Mutating a Minibinder Against a Flavodoxin-like Protein

The target is a flavodoxin-like domain-containing protein from Bacteria candidate phyla.

Target sequence: MNILIVYYSLTNVTKNVVEIFKENLSKKHSVSLFELKTEPEFKNNNIKKDFKIVGLPDIKGFDIVLVGGPVWAFGADFPILKFLESVENVKGKEFILFVTMAFPFKWMGGSRALSMMEKFLKEKDGKVLQKFCINRMFKNVEKEAKKISENIISLIKT

Starting binder sequence: DKKAKKILRAMLKYADFLEFFGKFKKKIKAMKKYVRRVLKSDDPASKVKRVAKKLKALQRQVEDAEIGDGEYSEEAKEAFSKYQ

Modelled complex:
């Protein structure tokens, strides 16, 4: 299958997760990465509502699209939400969602983040196959990313 | 017992995060005092579910005050960047 991973990473946490996904999924699938970039760049922990995404991926040629980023407070990060709001060719396409979070329980922002992301895709008739949370407080992020990639391989084995 | 205390300490850290938004400070301080009292109690494990329920309700109050019509305040945006 042709897999695209669209992600945003303010720090290296989400980026490291995505690198592990690429490594493991590439054993059986064609995997492409697309890191969302913003203008202005979110630096010095000064996050602003008024920004643009620099470039958007075309998802049309991919069988499965992974979408993920950090939990920002109680929801999904703004770059991922802006991507999902604007993305085209969603109808009938299959998605897997993931978030990285500093706190250990889904109700501490993870569940709401995934729900916000899923809403945009379902409103456009996209199919969300699975959703994942990766917490940094109680888990080794690298081990969790490997486990999740194995679950994804099993899930899409058709 | 060790797992229960680890969970309660994580909930205490999450209450610190909620207090950072500057709303419901009295309720959050009371919640932190309650969690510390449970940590020092004879049977912390028996209280974990009740602590989680109370903290989750408080988190919903803070979230509702910060998000409004699905948008974070400028204070919230500045605050949560420290935890990413």
């Amino acid at each position: 299958m042709n897999i695209l991973i669209v992600y945003y990473s303010l720090t290296n946490v989400t980026k490291n997760v995505v690198e592990i996904f690429k490594e493991n999924l590439s054993k059986k699938h064609s995997v492409s990465l697309f890191e969302l970039k913003t203008e202005p760049e979110f630096k010095n922990n000064n996050i602003k509502k008024d920004f643009k995404i620099v470039g958007l991926p075309d998802i049309k040629g991919f069988d499965i699209v992974l979408v993920g980023g950090p939990v920002w407070a109680f929801g999904a990060d703004f770059p991922i939400l802006k991507f999902l709001e604007s993305v085209e060719n969603v109808k009938g396409k299959e998605f897997i969602l993931f978030v990285t979070m500093a706190f250990p329980f889904k109700w501490m922002g993870g569940s709401r983040a995934l729900s916000m992301m899923e809403k945009f895709l379902k409103e456009k008739d996209g199919k969300v196959l699975q959703k994942f949370c990766i917490n940094r407080m109680f888990k080794n992020v690298e081990k969790e990313a490997k486990k999740i990639s194995e679950n994804i391989i099993s899930l899409i084995k058709t | 017992d060790k797992k229960a205390k680890k969970i309660l300490r994580a909930m205490l850290k999450y209450a610190d995060f909620l207090e950072f938004f500057g709303k419901f400070k009295k309720k959050i301080k009371a919640m932190k005092k309650y969690v510390r009292r449970v940590l020092k109690s004879d049977d912390p494990a028996s209280k974990v579910k009740r602590v989680a329920k109370k903290l989750k309700a408080l988190q919903r109050q803070v979230e509702d005050a910060e998000i409004g019509d699905g948008e974070y305040s400028e204070e919230a945006k500045e605050a949560f960047s420290k935890y990413q």

All structures here, and all gains, losses and neutral effects, are computed rather than measured.

The first mutant changes alanine 10 to isoleucine and lysine 13 to glutamine in the binder's first helix. Ala10 rests against target Pro104 and Phe138, and Lys13 against target Met137. For this pair, the predicted binding verdict is strongly unfavorable. Ile10 adds target Met137 to its contacts, while Gln13 only grazes the target. Position 10 may lack room for a branched side chain, although neither mutation is tested alone.

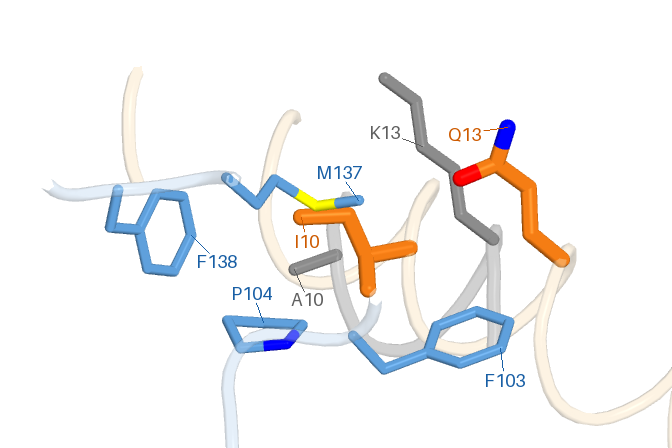
Alanine 10 to isoleucine and lysine 13 to glutamine, with old side chains in gray, new ones in orange, and target Phe103, Pro104, Met137 and Phe138 in blue. Dashes in these pictures mark polar contacts in a single prediction; a bond that most other predictions lack is treated as absent in the text.

The next mutant changes phenylalanines 17 and 21 to tyrosine. Phe17 touches target Ala73 and Phe103, and Phe21 touches target Ala73 and Phe74. Following these mutations, the binder is predicted to bind much more weakly. The pose shifts, and both rings lose target Ala73. Burying a hydroxyl without a hydrogen-bond partner is costly, so this nonpolar patch probably suits plain rings better.

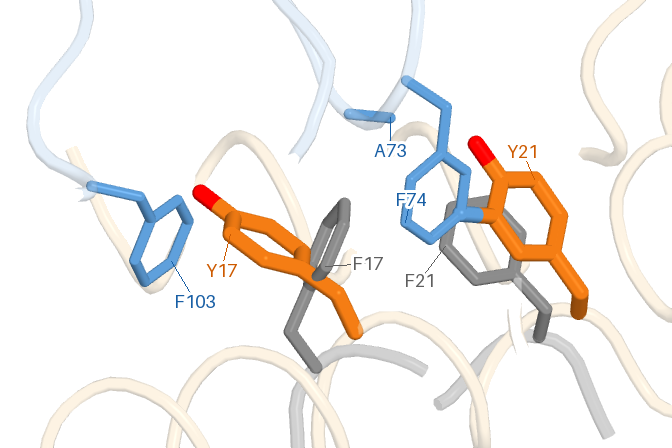
Phenylalanines 17 and 21 to tyrosine near target Ala73, Phe74 and Phe103, with the old binder overlaid on the new pose.

Isoleucine 7 to leucine is paired with lysine 77 to tyrosine. Ile7 lies against target Phe105, while Lys77, in the fourth helix, brushes target Ile47 and Lys49. The pair is expected to make a looser binder than the parent sequence. Yet Leu7 adds target Phe138, and Tyr77 settles against target Ile47, Lys49 and Phe78. These added contacts do not explain the loss.

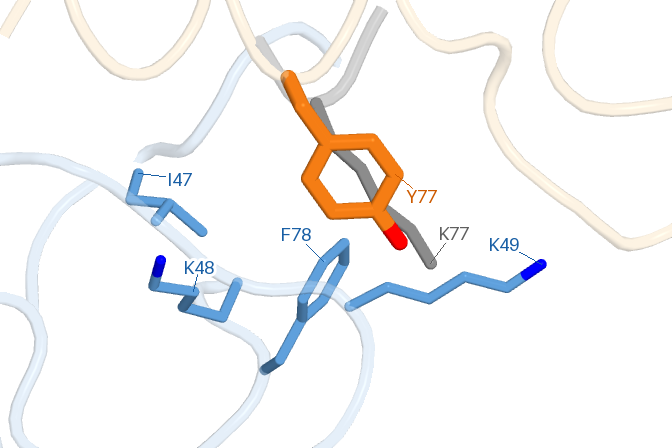
Lysine 77 to tyrosine near target Ile47, Lys48, Lys49 and Phe78.

Lysine 77 to glutamine alters the same lightly touching residue on its own. In the model, the binder holds the target about as firmly as before. Gln77 makes no lasting contact, suggesting that the lysine contributes little. The starting design remains the parent sequence.

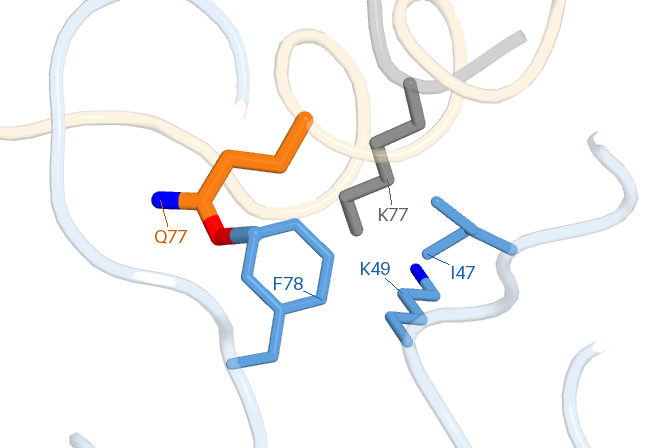
Lysine 77 to glutamine near target Ile47, Lys49 and Phe78.

Lysine 13 to alanine shortens the side chain that meets target Met137. When modeled, it appears to enhance binding. Ala13 only skims target Phe103 and Met137, while binder Ile7 gains target Phe138. Removing a long, charged side chain may let the helix settle against this nonpolar surface. This mutant becomes the parent sequence.

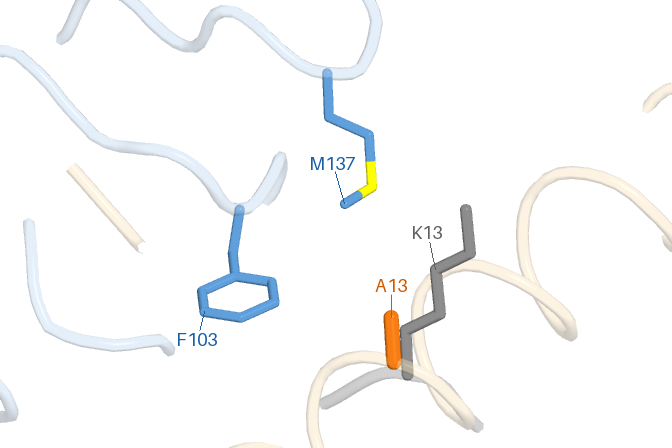
Lysine 13 to alanine near target Phe103 and Met137.

Valine 35 to isoleucine enlarges a second-helix residue that has no regular contact with the target. With it introduced, the predicted affinity falls. Ile35 makes no such contact either, so the cause may lie in the binder's own packing.

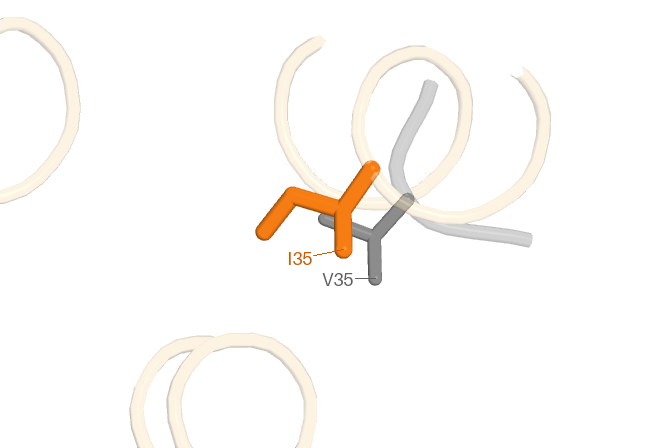
Valine 35 to isoleucine, with no target residue close enough to draw.

Glutamate 63 to lysine is combined with lysine 77 to glutamine. Glu63, in the third helix, touches target Phe74 and forms a salt bridge with target Arg112, while Lys77 grazes target Asn45 and Ile47. Here the computed verdict is favorable. Gln77 lies against target Ile47 and hydrogen-bonds to its backbone. Lys63 keeps target Phe74 but puts a positive charge beside the arginine. The new hydrogen bond may offset that repulsion, but Gln77 alone is neutral in the earlier background, so neither mutation can take the credit. Both enter the parent sequence.

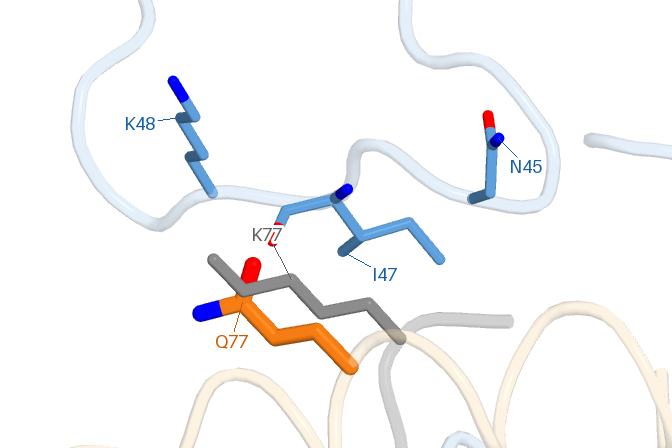
Lysine 77 to glutamine near target Asn45, Ile47 and Lys48.

Another mutant changes tyrosine 14 to phenylalanine and glutamate 78 to lysine. Tyr14 sits among target Phe103, Trp107 and Met108, whereas Glu78 has no steady partner on the target. Following these mutations, the modeled binder binds more weakly. Phe14 keeps the same neighbors and Lys78 reaches target Asn45, so those contacts offer no clear cause.

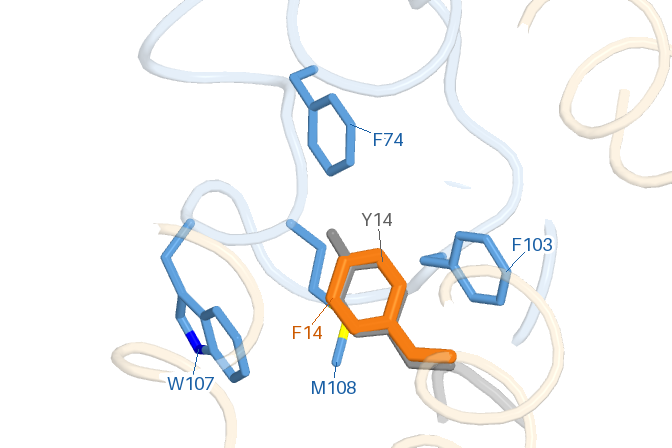
Tyrosine 14 to phenylalanine near target Phe74, Phe103, Trp107 and Met108.

Tyrosine 14 to phenylalanine is next paired with lysine 6 to arginine, at a position touching target Phe138. This combination is predicted to give a looser binder than the parent sequence. Both new residues retain the old contacts. The two Phe14 mutants share a missing hydroxyl and a new contact between binder Lys63 and target Arg112, and either feature could contribute.

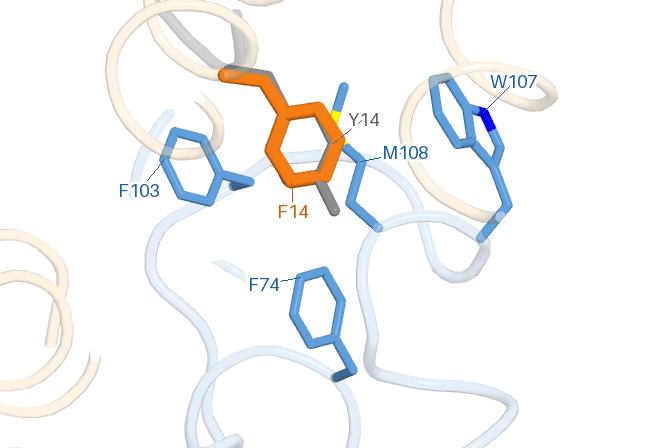
Tyrosine 14 to phenylalanine beside target Phe74, Phe103, Trp107 and Met108.

Phenylalanine 17 to tyrosine now accompanies leucine 55 to alanine. Phe17 meets target Ala73 and Phe103, and Leu55, in the third helix, leans on target Trp107. With these mutations, the binder is expected to hold the target far less firmly. Tyr17 keeps its partners, but Ala55 hardly reaches the tryptophan, and binder Gln59 loses its hydrogen bond to that residue's backbone. Lost packing and a buried hydroxyl may both be costly.

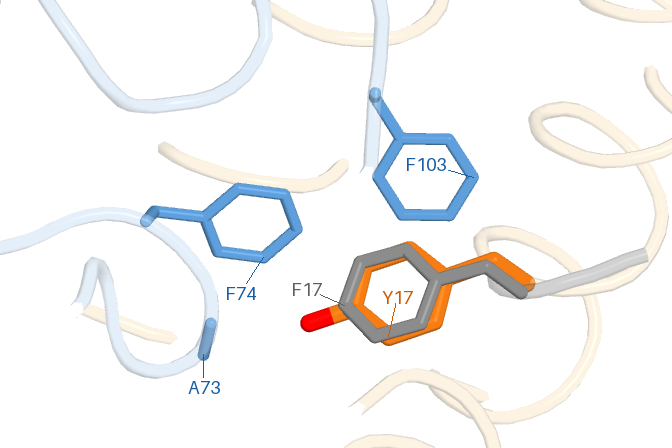
Phenylalanine 17 to tyrosine near target Ala73, Phe74 and Phe103.

Tyrosine 14 to valine comes with tyrosine 83 to phenylalanine, in the binder's terminal loop. Both tyrosines touch target Phe103, and Tyr14 also meets target Trp107 and Met108. When modeled, the pair appears to impair binding severely. No reliable bound pose emerges, so contacts cannot be compared. Losing the ring at position 14 is the more drastic change and a plausible cause.

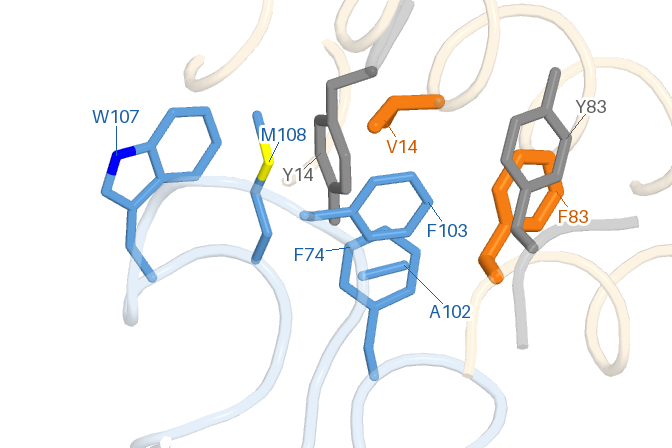
Tyrosine 14 to valine and tyrosine 83 to phenylalanine, with target Phe74, Ala102, Phe103, Trp107 and Met108.

Tyrosine 14 to leucine and lysine 56 to proline alter two residues that contact target Trp107. With them introduced, the computed affinity falls sharply. Again the binder cannot be placed with confidence. Leucine may be a poor substitute for the ring, and proline, which lacks a backbone amide hydrogen, may distort the third helix.

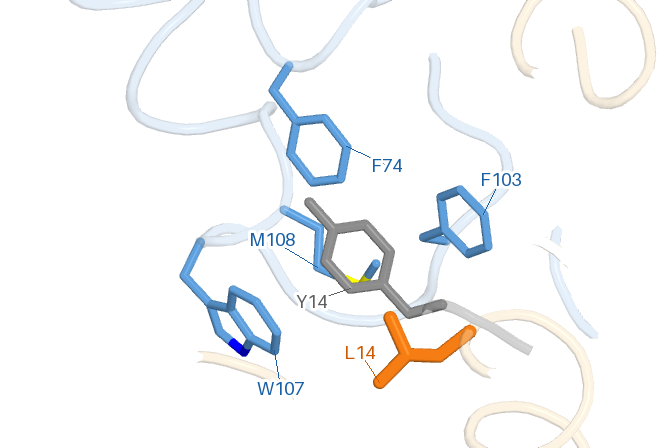
Tyrosine 14 to leucine, with target Phe74, Phe103, Trp107 and Met108.

Leucine 18 to glutamate and isoleucine 67 to phenylalanine replace two neighbors of target Phe74. The predicted verdict on this mutant is strongly unfavorable. Glu18 stays against that ring, Phe67 moves to target Phe78, and binder Gln59 and Val62 lose target Phe74. A carboxylate in the nonpolar cluster, extra bulk at its edge, or both probably disturb the fit.

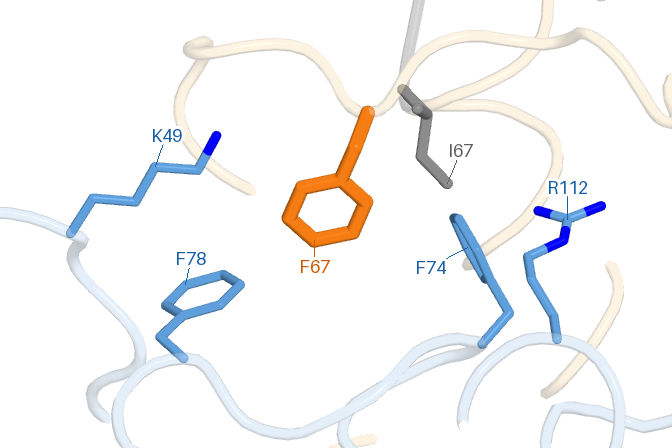
Isoleucine 67 to phenylalanine near target Lys49, Phe74, Phe78 and Arg112.

Tyrosine 34 to arginine is joined by phenylalanine 80 to isoleucine. Tyr34, in the second helix, has no steady target contact, while Phe80, in the fourth, touches target Ile47, Trp72 and Ala73. Following these mutations, the binder is predicted to bind more strongly. Ile80 keeps the same partners, binder Glu78 gains target Asn45, and binder Gln84 gains target Pro70. The smaller side chain may let this end of the binder sit closer, though Arg34 could also contribute indirectly. Both mutations pass into the parent sequence.

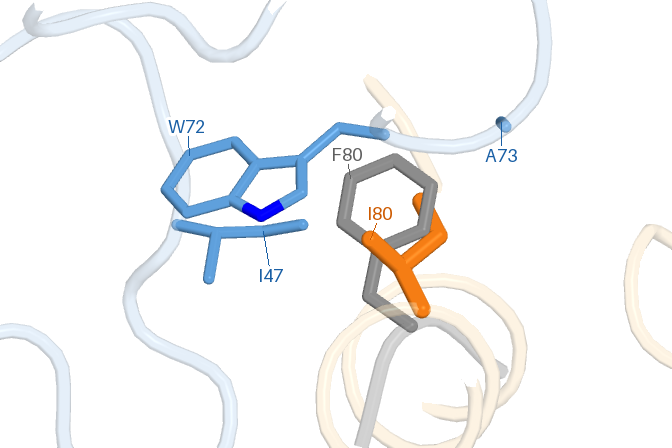
Phenylalanine 80 to isoleucine near target Ile47, Trp72 and Ala73.

Lysine 6 to arginine is tried with methionine 11 to histidine. Lys6 touches target Phe138, and Met11 makes no persistent contact. The computed result is a binder neither appreciably tighter nor looser. Arg6 keeps its partner, and His11 meets target Phe105, Trp107 and Met108. The cost of burying a polar ring may cancel the added packing, and the parent sequence is retained.

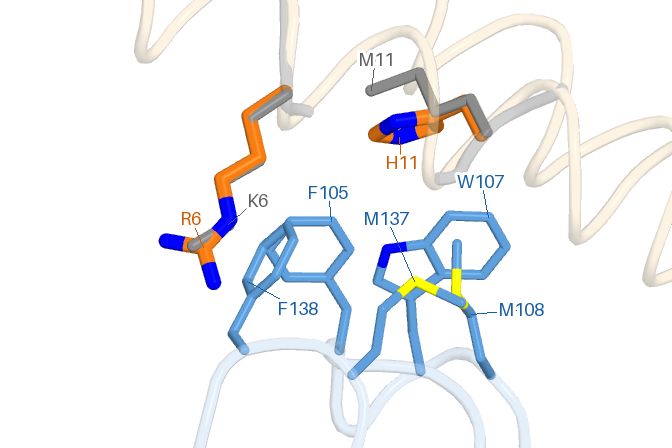
Methionine 11 to histidine and lysine 6 to arginine near target Phe105, Trp107, Met108, Met137 and Phe138.

Glutamate 74 to tyrosine and isoleucine 80 to arginine both lie in the binder's fourth helix. Glu74 brushes target Asn45, and Ile80 rests on target Ile47, Trp72 and Ala73. With this pair, the modeled binder holds the target much less firmly. Tyr74 reaches target Lys48, Lys49 and Phe78, but Arg80 keeps only target Ala73. A charged group is probably ill suited to the hydrophobic site that phenylalanine and isoleucine both fill.

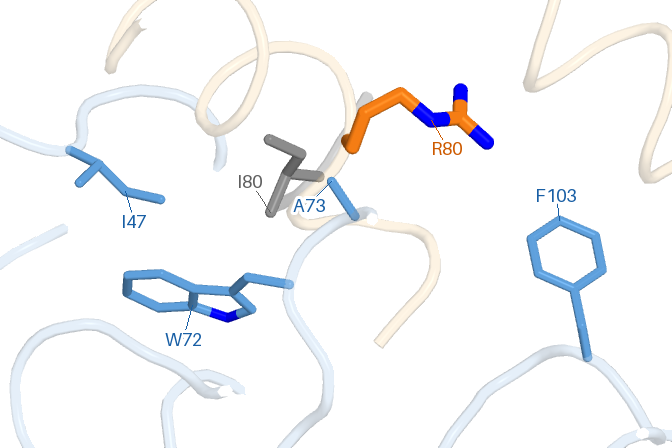
Isoleucine 80 to arginine near target Ile47, Trp72, Ala73 and Phe103.

Tyrosine 14 to isoleucine is paired with isoleucine 67 to phenylalanine. Tyr14 contacts target Phe103, Trp107 and Met108, while Ile67 now just grazes target Arg112. As modeled, the mutations appear to impair binding greatly. Ile14 trades target Trp107 for Phe105, Phe67 meets target Phe74 and Arg112, and binder Gln59 loses its hydrogen bond to the target backbone. Every mutant lacking Tyr14 fares worse, which suggests that tyrosine fits this site particularly well, although each carries a second mutation.

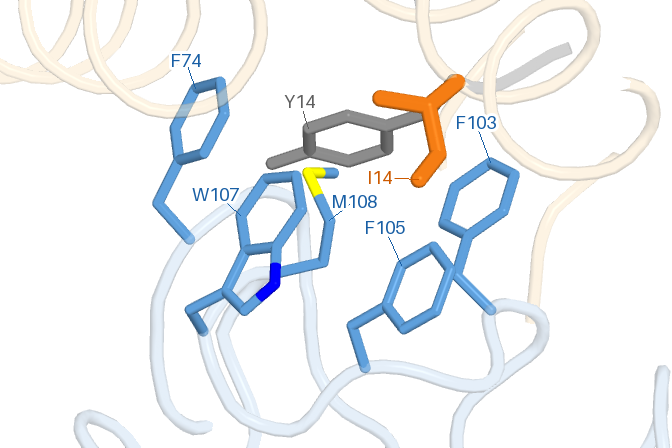
Tyrosine 14 to isoleucine near target Phe74, Phe103, Phe105, Trp107 and Met108.

Phenylalanine 21 to isoleucine replaces a ring lying across target Ala73 and Phe74. With it introduced, the predicted affinity drops. Ile21 retains only target Phe74. Tyrosine here also loses the alanine, so phenylalanine may offer the reach and nonpolar tip needed to cover both.

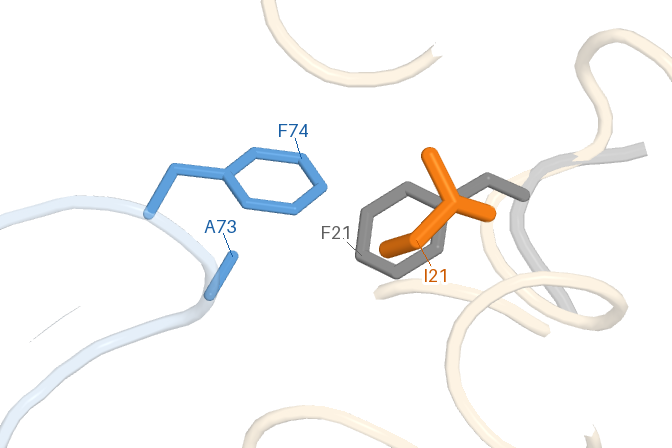
Phenylalanine 21 to isoleucine near target Ala73 and Phe74.

The best design carries lysine 13 to alanine, tyrosine 34 to arginine, glutamate 63 to lysine, lysine 77 to glutamine and phenylalanine 80 to isoleucine. It is predicted to bind far better than the starting design, and its interface is modeled with confidence.

Final binder sequence: DKKAKKILRAMLAYADFLEFFGKFKKKIKAMKKRVRRVLKSDDPASKVKRVAKKLKALQRQVKDAEIGDGEYSEEAQEAISKYQ

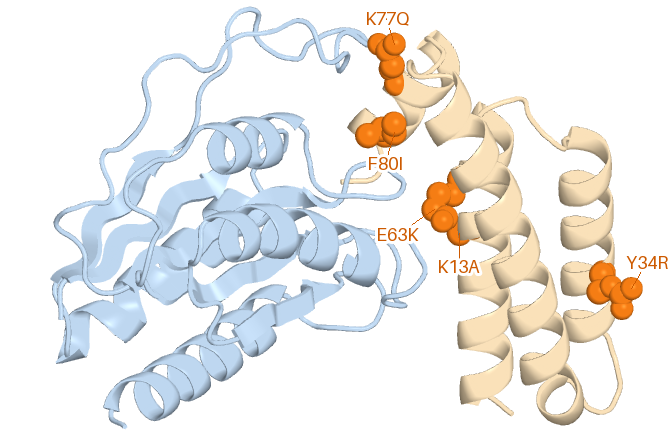
The final complex, with the target in pale blue, the binder in pale orange, and side chains that differ from the start as orange spheres.

The predictions favor a binder that covers the target's aromatic residues with closely fitted, largely nonpolar side chains. Binder Tyr14 lies at the center, against target Phe103, Trp107 and Met108. Binder Phe17, Leu18 and Phe21 cover target Ala73 and Phe74, while binder Leu55 and the hydrogen-bonding Gln59 hold target Trp107. Toward the edges, the favored design has small residues at binder positions 10 and 13, a glutamine at 77 beside target Ile47, and a compact hydrophobic residue at 80 against target Trp72. The salt bridge to target Arg112 appears dispensable.

Although much of the evidence comes from paired mutations, the predictions argue against replacing binder Tyr14, adding hydroxyls at 17 or 21, placing charge at 18 or 80, trimming Leu55, putting proline at 56 or enlarging Ile67 to phenylalanine. Extra contacts alone do not reliably improve predicted binding, especially when the central packing is disturbed.